Q: The target is a DUF4902 domain-containing protein from Xanthomonadales.

Target sequence: MLKTLTSWWKNRQQARREALMFERQVVVSFDDTSVSATFPSGEVQSIAWTDVDCVAIETNDSGPWDADVWWLLEGAATRVAYPQGATGDSEMLDQFSDRFPRFNDAAVIEAVGCTSNARFVCWQRGGEA

Starting minibinder: RRKEFKKILSLQREAGRELKFLRYILKNNPPFEDKDDKKIIKSFIIFLYILKKIIEKILEKMR

Predicted structure:
């Protein structure tokens, strides 16, 4: 029993480490004007703060080795997506709270714990949460 | 404060990943070395579900 749990735990830790390495390689950053996400491929997604119409989280039921919680800053023409766990994601949550009135922390709590396919709107321009 | 909220939010995320991993193991039904392993995994799933509910309540108090 105990040896079986230890073996199972080691396999879980390996898979978890590989998933965390991908997420950490995505870098989300911001300045007073805009938000940018840079991917390990070299792809850059960018949006001006004033162009953001909606902040949402989309979750998926993919395997435990994939990025499955995604933040979305959506505008009419552009968007920025970055996974939970990306470098800079903690600072982004502070920015959302500071910049967006009525930013919905309850939606964040629900979304981050979700293991199925879903979408959670955390803030919407001119909208009620 | 907000730093603690973010730390506990991270724990909620990890509980979800663990739950997905345990469900993946049960769904794919690999040969278990010990017959009791399946029962242990099911018990961990129940524990993680309860833990996630407790974490949600803590986070709601902190927001």
């Amino acid at each position: 029993m105990l040896k079986t749990l230890t073996s199972w735990w080691k396999n879980r830790q390996q898979a978890r480490r590989e998933a965390l390495m991908f997420e950490r390689q995505v870098v989300v950053s911001f300045d007073d004007t805009s938000v940018s996400a840079t991917f390990p491929s070299g792809e850059v997604q960018s949006i001006a703060w004033t162009d953001v119409d909606c902040v949402a989280i989309e979750t998926n039921d993919s395997g435990p080795w994939d990025a499955d919680v995604w933040w979305l800053l959506e505008g009419a023409a552009t968007r920025v997506a970055y996974p939970q766990g990306a470098t800079g994601d903690s600072e982004m949550l502070d920015q959302f709270s500071d910049r967006f009135p009525r930013f919905n922390d309850a939606a964040v709590i629900e979304a981050v714990g979700c293991t199925s396919n879903a979408r959670f709107v955390c803030w919407q321009r001119g909208g009620e949460a | 404060r907000r730093k603690e909220f973010k730390k506990i939010l991270s724990l909620q995320r990890e509980a979800g990943r663990e739950l997905k991993f345990l469900r993946y193991i049960l769904k794919n039904n690999p040969p278990f070395e010990d017959k009791d392993d399946k029962k242990i995994i099911k018990s961990f799933i129940i524990f993680l579900y309860i833990l996630k509910k407790i974490i949600e309540k803590i986070l709601e108090k902190m927001r």

A: All structures and effects on binding here are computed rather than measured, so they may be mistaken.

Q: Is Q12M expected to increase the binder's affinity for the target?

A: No, little change is expected. In the binder's first helix, Q12 rests against the target's V112 and G113. Methionine keeps both contacts and adds I109, but the second helix loses touch with the target's T4 and L5. The starting design remains the template, the best so far and the basis for the next trial.

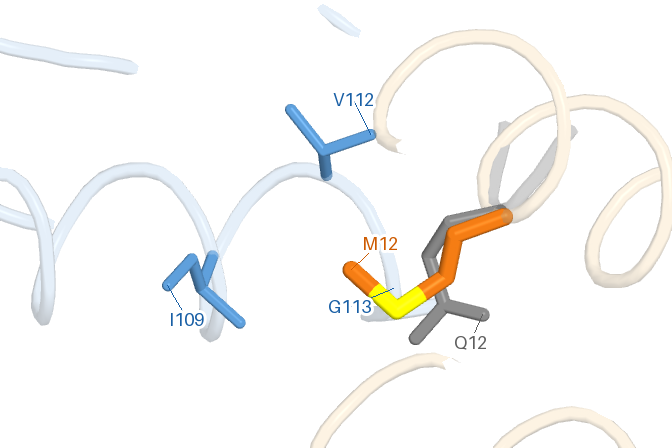
Q12M beside the target's I109, V112 and G113, with the old side chain gray, the new one orange and target residues blue. Here and below, any dashes link polar atoms that lie close in one sampled model; only those that persist from model to model count as bonds in the text.

Q: Is binding preserved, improved or reduced following F5R?

A: Greatly reduced, the prediction says. The first-helix F5 lies against the target's D105 and I109, and with arginine no reliable bound arrangement emerges. A flexible, charged side chain is probably a poor substitute for a ring covering the hydrophobic I109.

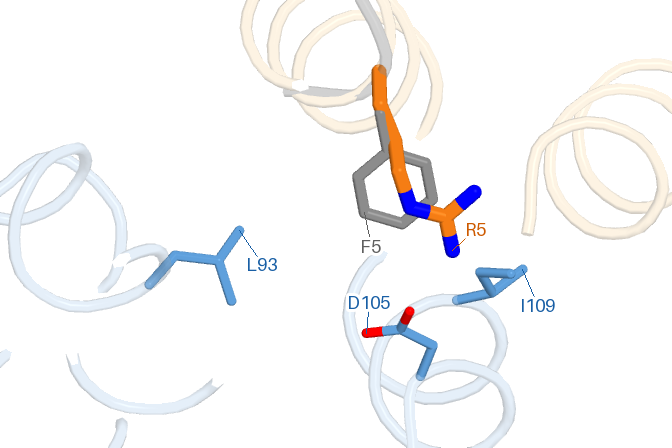
F5R with the target's L93, D105 and I109.

Q: Hypothetically, would K52R make binding worse or better?

A: Better, as modelled. Both side chains reach from the second helix to hydrogen-bond with the backbone of the target's G113. Arginine's broader, flat tip may suit that bond, though contacts also shift elsewhere and the cause is uncertain. K52R joins the template.

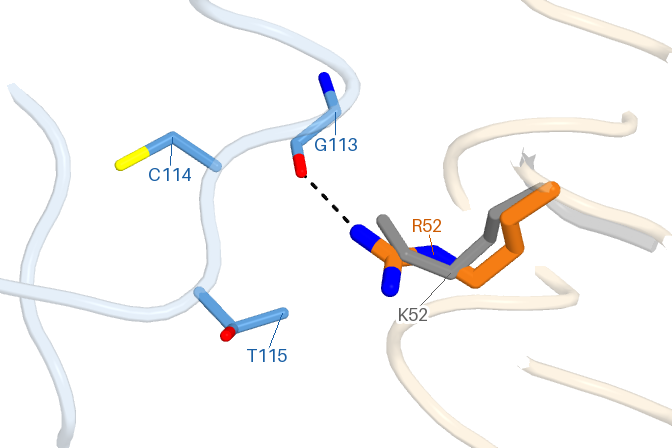
K52R near the target's G113, C114 and T115.

Q: If F21W were the only difference from the template, would binding remain the same?

A: Yes, it is predicted to stay about the same. F21, in the first helix, touches the target's R12 and P64. The larger tryptophan also reaches N11, A15 and W65, but the wider contact brings no clear gain, and the swap is left out.

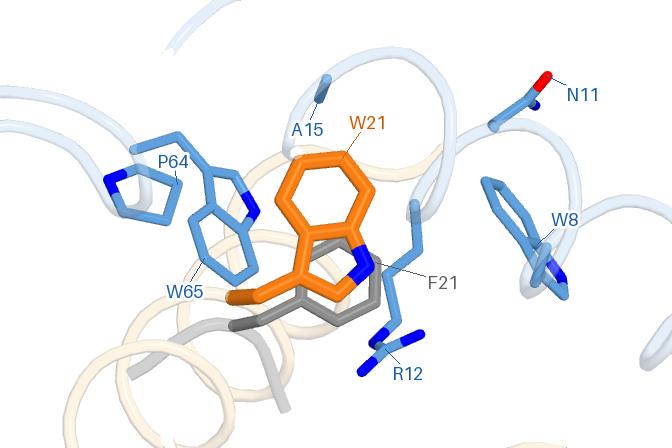
F21W among the target's W8, N11, R12, A15, P64 and W65.

Q: Is F5K/I25V/I41A expected to raise affinity?

A: No; a large decrease is expected, with no dependable placement of the binder. Lysine replaces the ring against the target's D105 and I109, while I25 and I41, one from each helix, are trimmed where they meet the target's W8. The result echoes F5R, but any of these swaps could contribute.

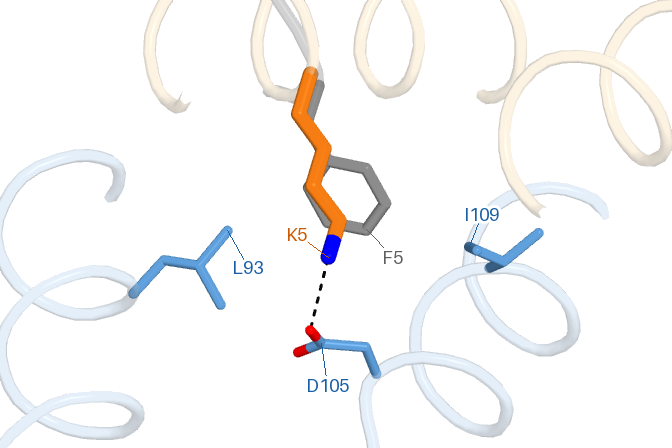
F5K with the target's L93, D105 and I109.

Q: Does K6E/E18R/E33K preserve, improve or reduce binding?

A: It sharply reduces predicted binding. In the first helix, K6E loses a salt bridge to the target's D94 and hydrogen bonds to S90. E18R trades a bridge to the target's R12 for a like charge near R16, and the loop swap E33K makes contact with the target's M1. Disrupted charge pairing is a likely cause, though no swap is isolated.

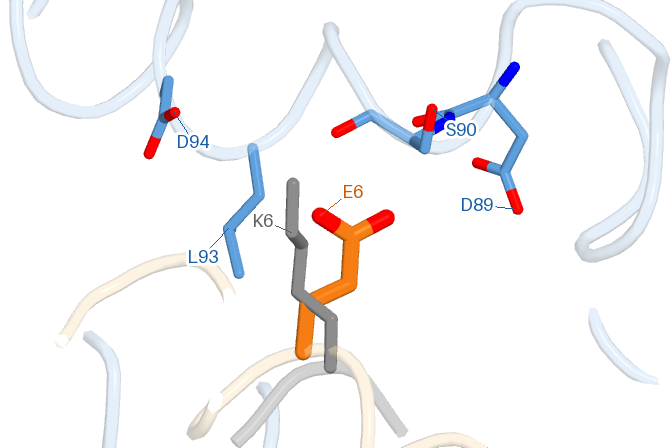
K6E beside the target's D89, S90, L93 and D94.

Q: Would E18D make this a worse binder or a better one?

A: Neither, by prediction. Aspartate is shorter than glutamate but still forms the salt bridge with the target's R12, which suggests some freedom in length here. The template keeps E18.

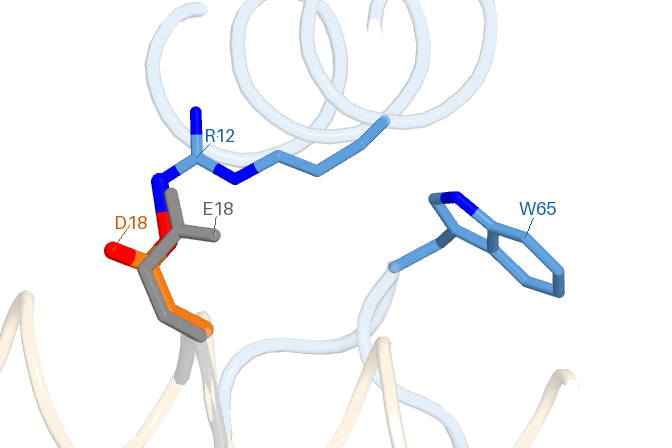
E18D with the target's R12 and W65.

Q: If only E14N/R17N/I25Y changed, would binding stay the same?

A: No, it is expected to fall steeply. Along the first helix, E14's salt bridge to the target's R16 becomes a hydrogen bond. R17N gives up a bridge to the target's E23, contact with W65 and a bond to the D66 backbone. Tyrosine still meets the target's W8, so the lost charges are plausible culprits, although the effects cannot be separated.

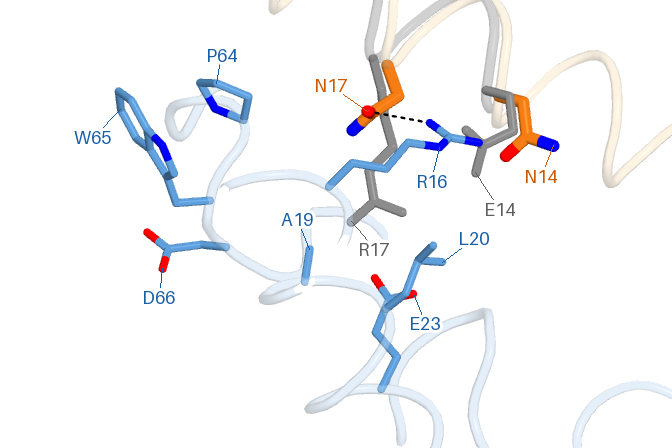
R17N and E14N with the target's R16, A19, L20, E23, P64, W65 and D66.

Q: Should R63M increase affinity?

A: No, essentially no change is expected. At the binder's C-terminus, methionine lies against the target's D105, A106 and I109 just as arginine does. The charge seems dispensable, and the template is unchanged.

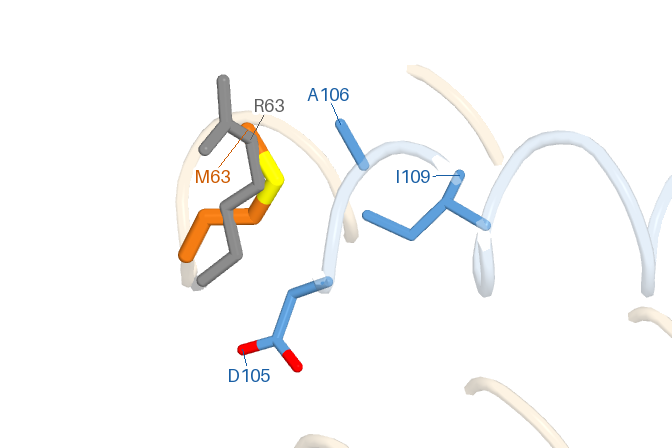
R63M beside the target's D105, A106 and I109.

Q: Following F21I/L59V/R63V, is binding preserved, improved or reduced?

A: Improved, in the prediction. I21 retains contact with the target's R12 and P64. V59, in the second helix, touches the target's A106 as well as I109, while V63 only grazes the surface. Elsewhere, the binder's F5 reaches target V108, L9 reaches target L93, and Q12 bonds to the backbone of target I109, although a few other contacts go. Smaller side chains may let the helices settle more snugly, but none earns the credit alone. All three enter the template.

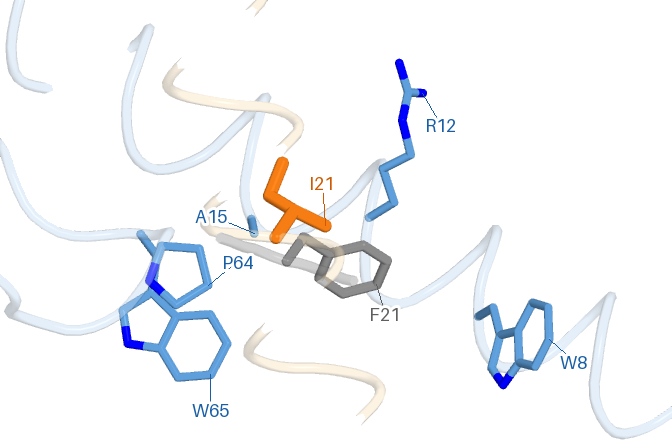
F21I among the target's W8, R12, A15, P64 and W65.

Q: Hypothetically, is the binder worse or better with R13K?

A: Much worse, as computed. From the first helix, R13 bridges to the target's E23 and D68 and lies against V69, Q84 and V112. Lysine holds on to E23 and Q84 only. Since the charge is unchanged, arginine's reach and forked tip probably matter.

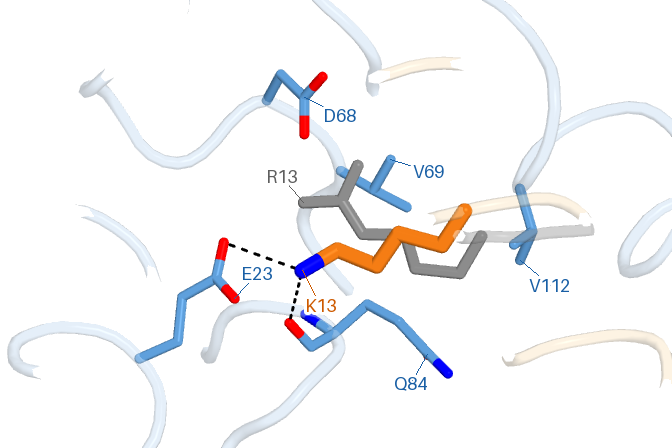
R13K with the target's E23, D68, V69, Q84 and V112.

Q: With F44D as the sole difference, would binding remain the same?

A: Yes, roughly the same binding is predicted. Neither residue makes a lasting contact with the target from this second-helix position. The binder's E18 also loses its bridge to the target's R12, hinting that this pair is not essential. F44 stays.

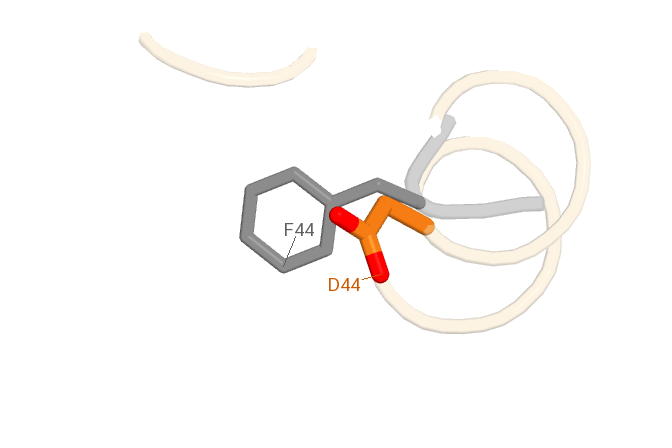
F44D, with no target residue near enough to draw.

Q: Is Q12L/G16A/L22D expected to strengthen binding?

A: No; a large drop is expected, and no convincing complex forms. Leucine cannot make Q12's side-chain hydrogen bond to the backbone of the target's I109. Alanine adds bulk where G16 skims the target's G113 and T115. L22 has no regular target contact, but aspartate could unsettle the first helix. Which matters most is unresolved.

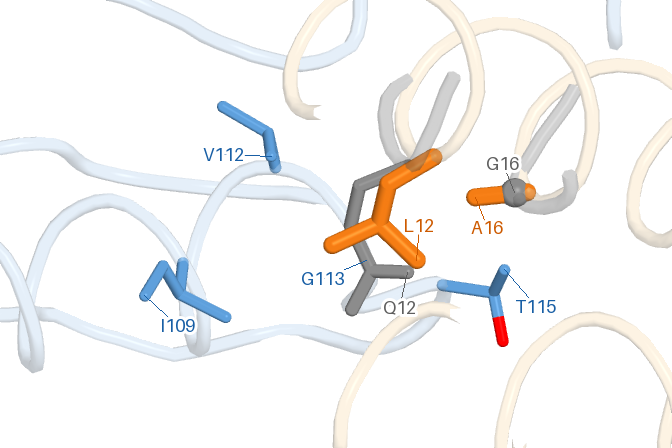
Q12L and G16A near the target's I109, V112, G113 and T115.

Q: Is binding preserved, improved or reduced by R13H/E14G/F44D?

A: Predicted binding is heavily reduced, leaving the binder's position uncertain. Histidine is short and mostly neutral, ill suited to R13's bridges with the target's E23 and D68, and glycine removes E14's bridge to the target's R16. F44D alone is tolerated, so suspicion falls on the other two swaps.

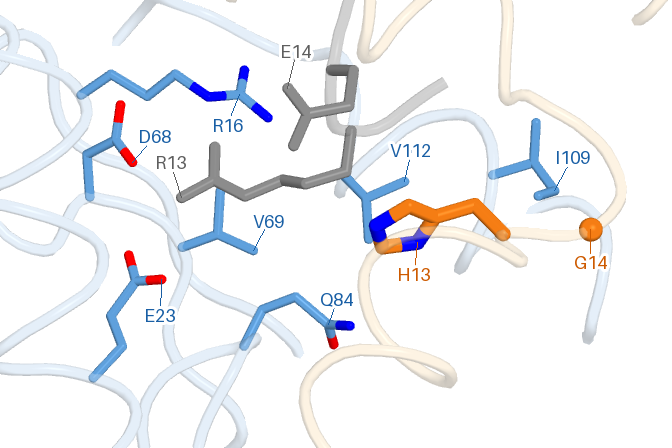
R13H and E14G, overlaid on the template's pose, with the target's R16, E23, D68, V69, Q84, I109 and V112.

Q: Would L9V/R17Y/D37Y make binding worse or better?

A: Far worse, by prediction, with no well-defined complex. Valine shortens the first-helix L9, which nestles among the target's L93, V108, I109 and V112. Tyrosines replace R17, paired with the target's E23, and the second-helix D37, beside the target's L5. Poorer hydrophobic fit and a lost salt bridge could both contribute.

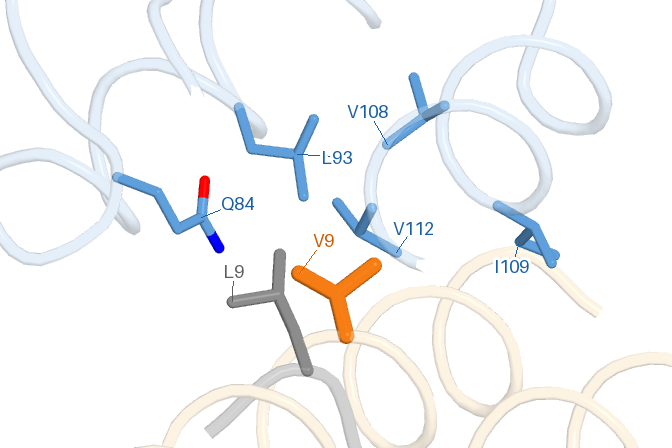
L9V among the target's Q84, L93, V108, I109 and V112.

Q: If L9M were the only swap, would binding hold steady?

A: Yes, it is expected to stay about level. Methionine loses the target's L93 but still covers V108, I109 and V112, while the binder's F5 picks up the L93 contact. Another sizeable nonpolar side chain apparently fits. The template retains L9.

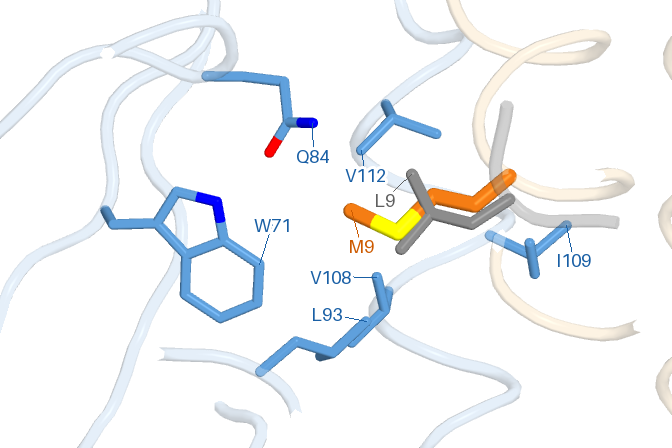
L9M among the target's W71, Q84, L93, V108, I109 and V112.

Q: Is higher affinity expected from F5Y/L9R/L19R?

A: No, much lower affinity is expected, and the binder cannot be placed reliably. F5 gains a hydroxyl and L9 becomes charged, both at the hydrophobic patch around the target's V108 and I109. L19, further along the helix, only brushes the target's T115. Burying arginine in that patch is probably costly, but this trial does not isolate it.

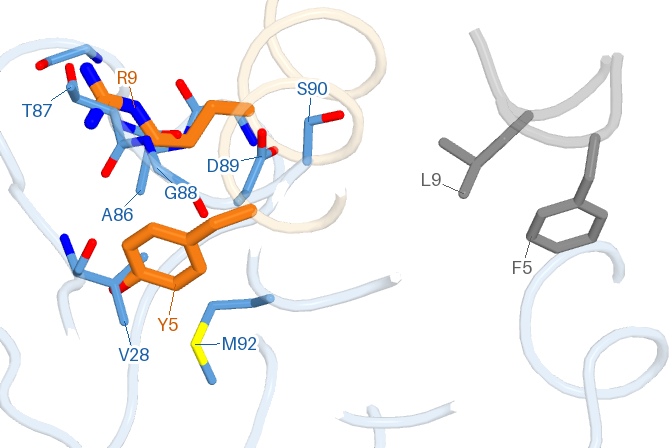
F5Y and L9R, overlaid on the template's pose, with the target's R24, V28, G85, A86, T87, G88, D89, S90 and M92.

Q: Does Y24W leave binding preserved, improved or reduced?

A: Preserved, as modelled. Either ring reaches from the first helix to the target's P64 and W65, so the larger one seems to add little. Y24 stays.

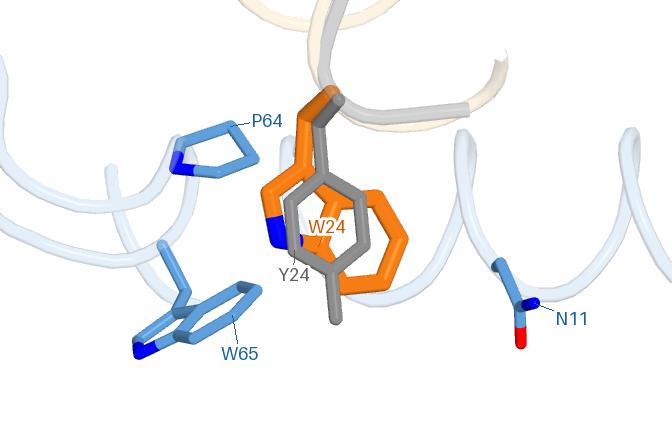
Y24W beside the target's N11, P64 and W65.

Q: Hypothetically, would K20I worsen or improve binding?

A: It is predicted to worsen it greatly. The first-helix K20 forms a salt bridge with the target's D68, hydrogen-bonds to the backbone of N60 and S62, and touches D61, P64 and T115. Isoleucine can make none of those polar bonds, which likely explains why no settled binding mode appears.

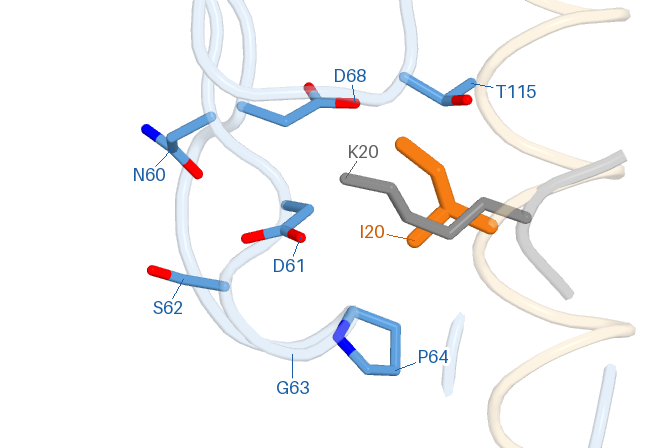
K20I with the target's N60, D61, S62, G63, P64, D68 and T115.

Q: Which design is best overall?

A: The one carrying F21I/K52R/L59V/R63V. It is predicted to bind far better than the start, with a confidently modelled interface.

Final sequence: RRKEFKKILSLQREAGRELKILRYILKNNPPFEDKDDKKIIKSFIIFLYILRKIIEKIVEKMV

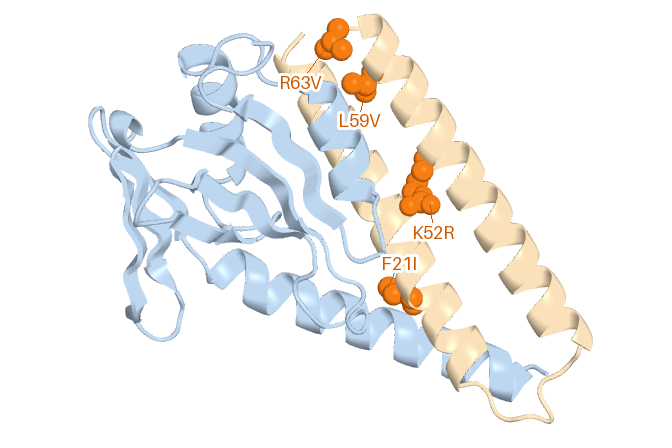
The final complex, with the target pale blue, the binder pale orange and side chains that differ from the start as orange spheres.

Q: What does this target want from a binder?

A: The predictions favor a first helix that combines hydrophobic cover with well-placed charges. Single swaps make the strongest case for the binder's F5 against target I109, R13 between target E23 and D68, and K20 at target D68 and the neighboring loop. Binder position 9 takes leucine or methionine, and position 24 tyrosine or tryptophan.

They also favor arginine at binder position 52, against the backbone of target G113, and the smaller I21, V59 and V63 as a set. Keeping the binder's K6, E14 and R17 opposite the target's D94, R16 and E23 looks prudent, as does keeping its G16, though that evidence comes only from combined swaps.

They argue against a positive charge at binder position 5, even the conservative lysine at 13, and isoleucine in place of the charged side chain at 20. Simply enlarging the rings at 21 or 24 offers no predicted gain.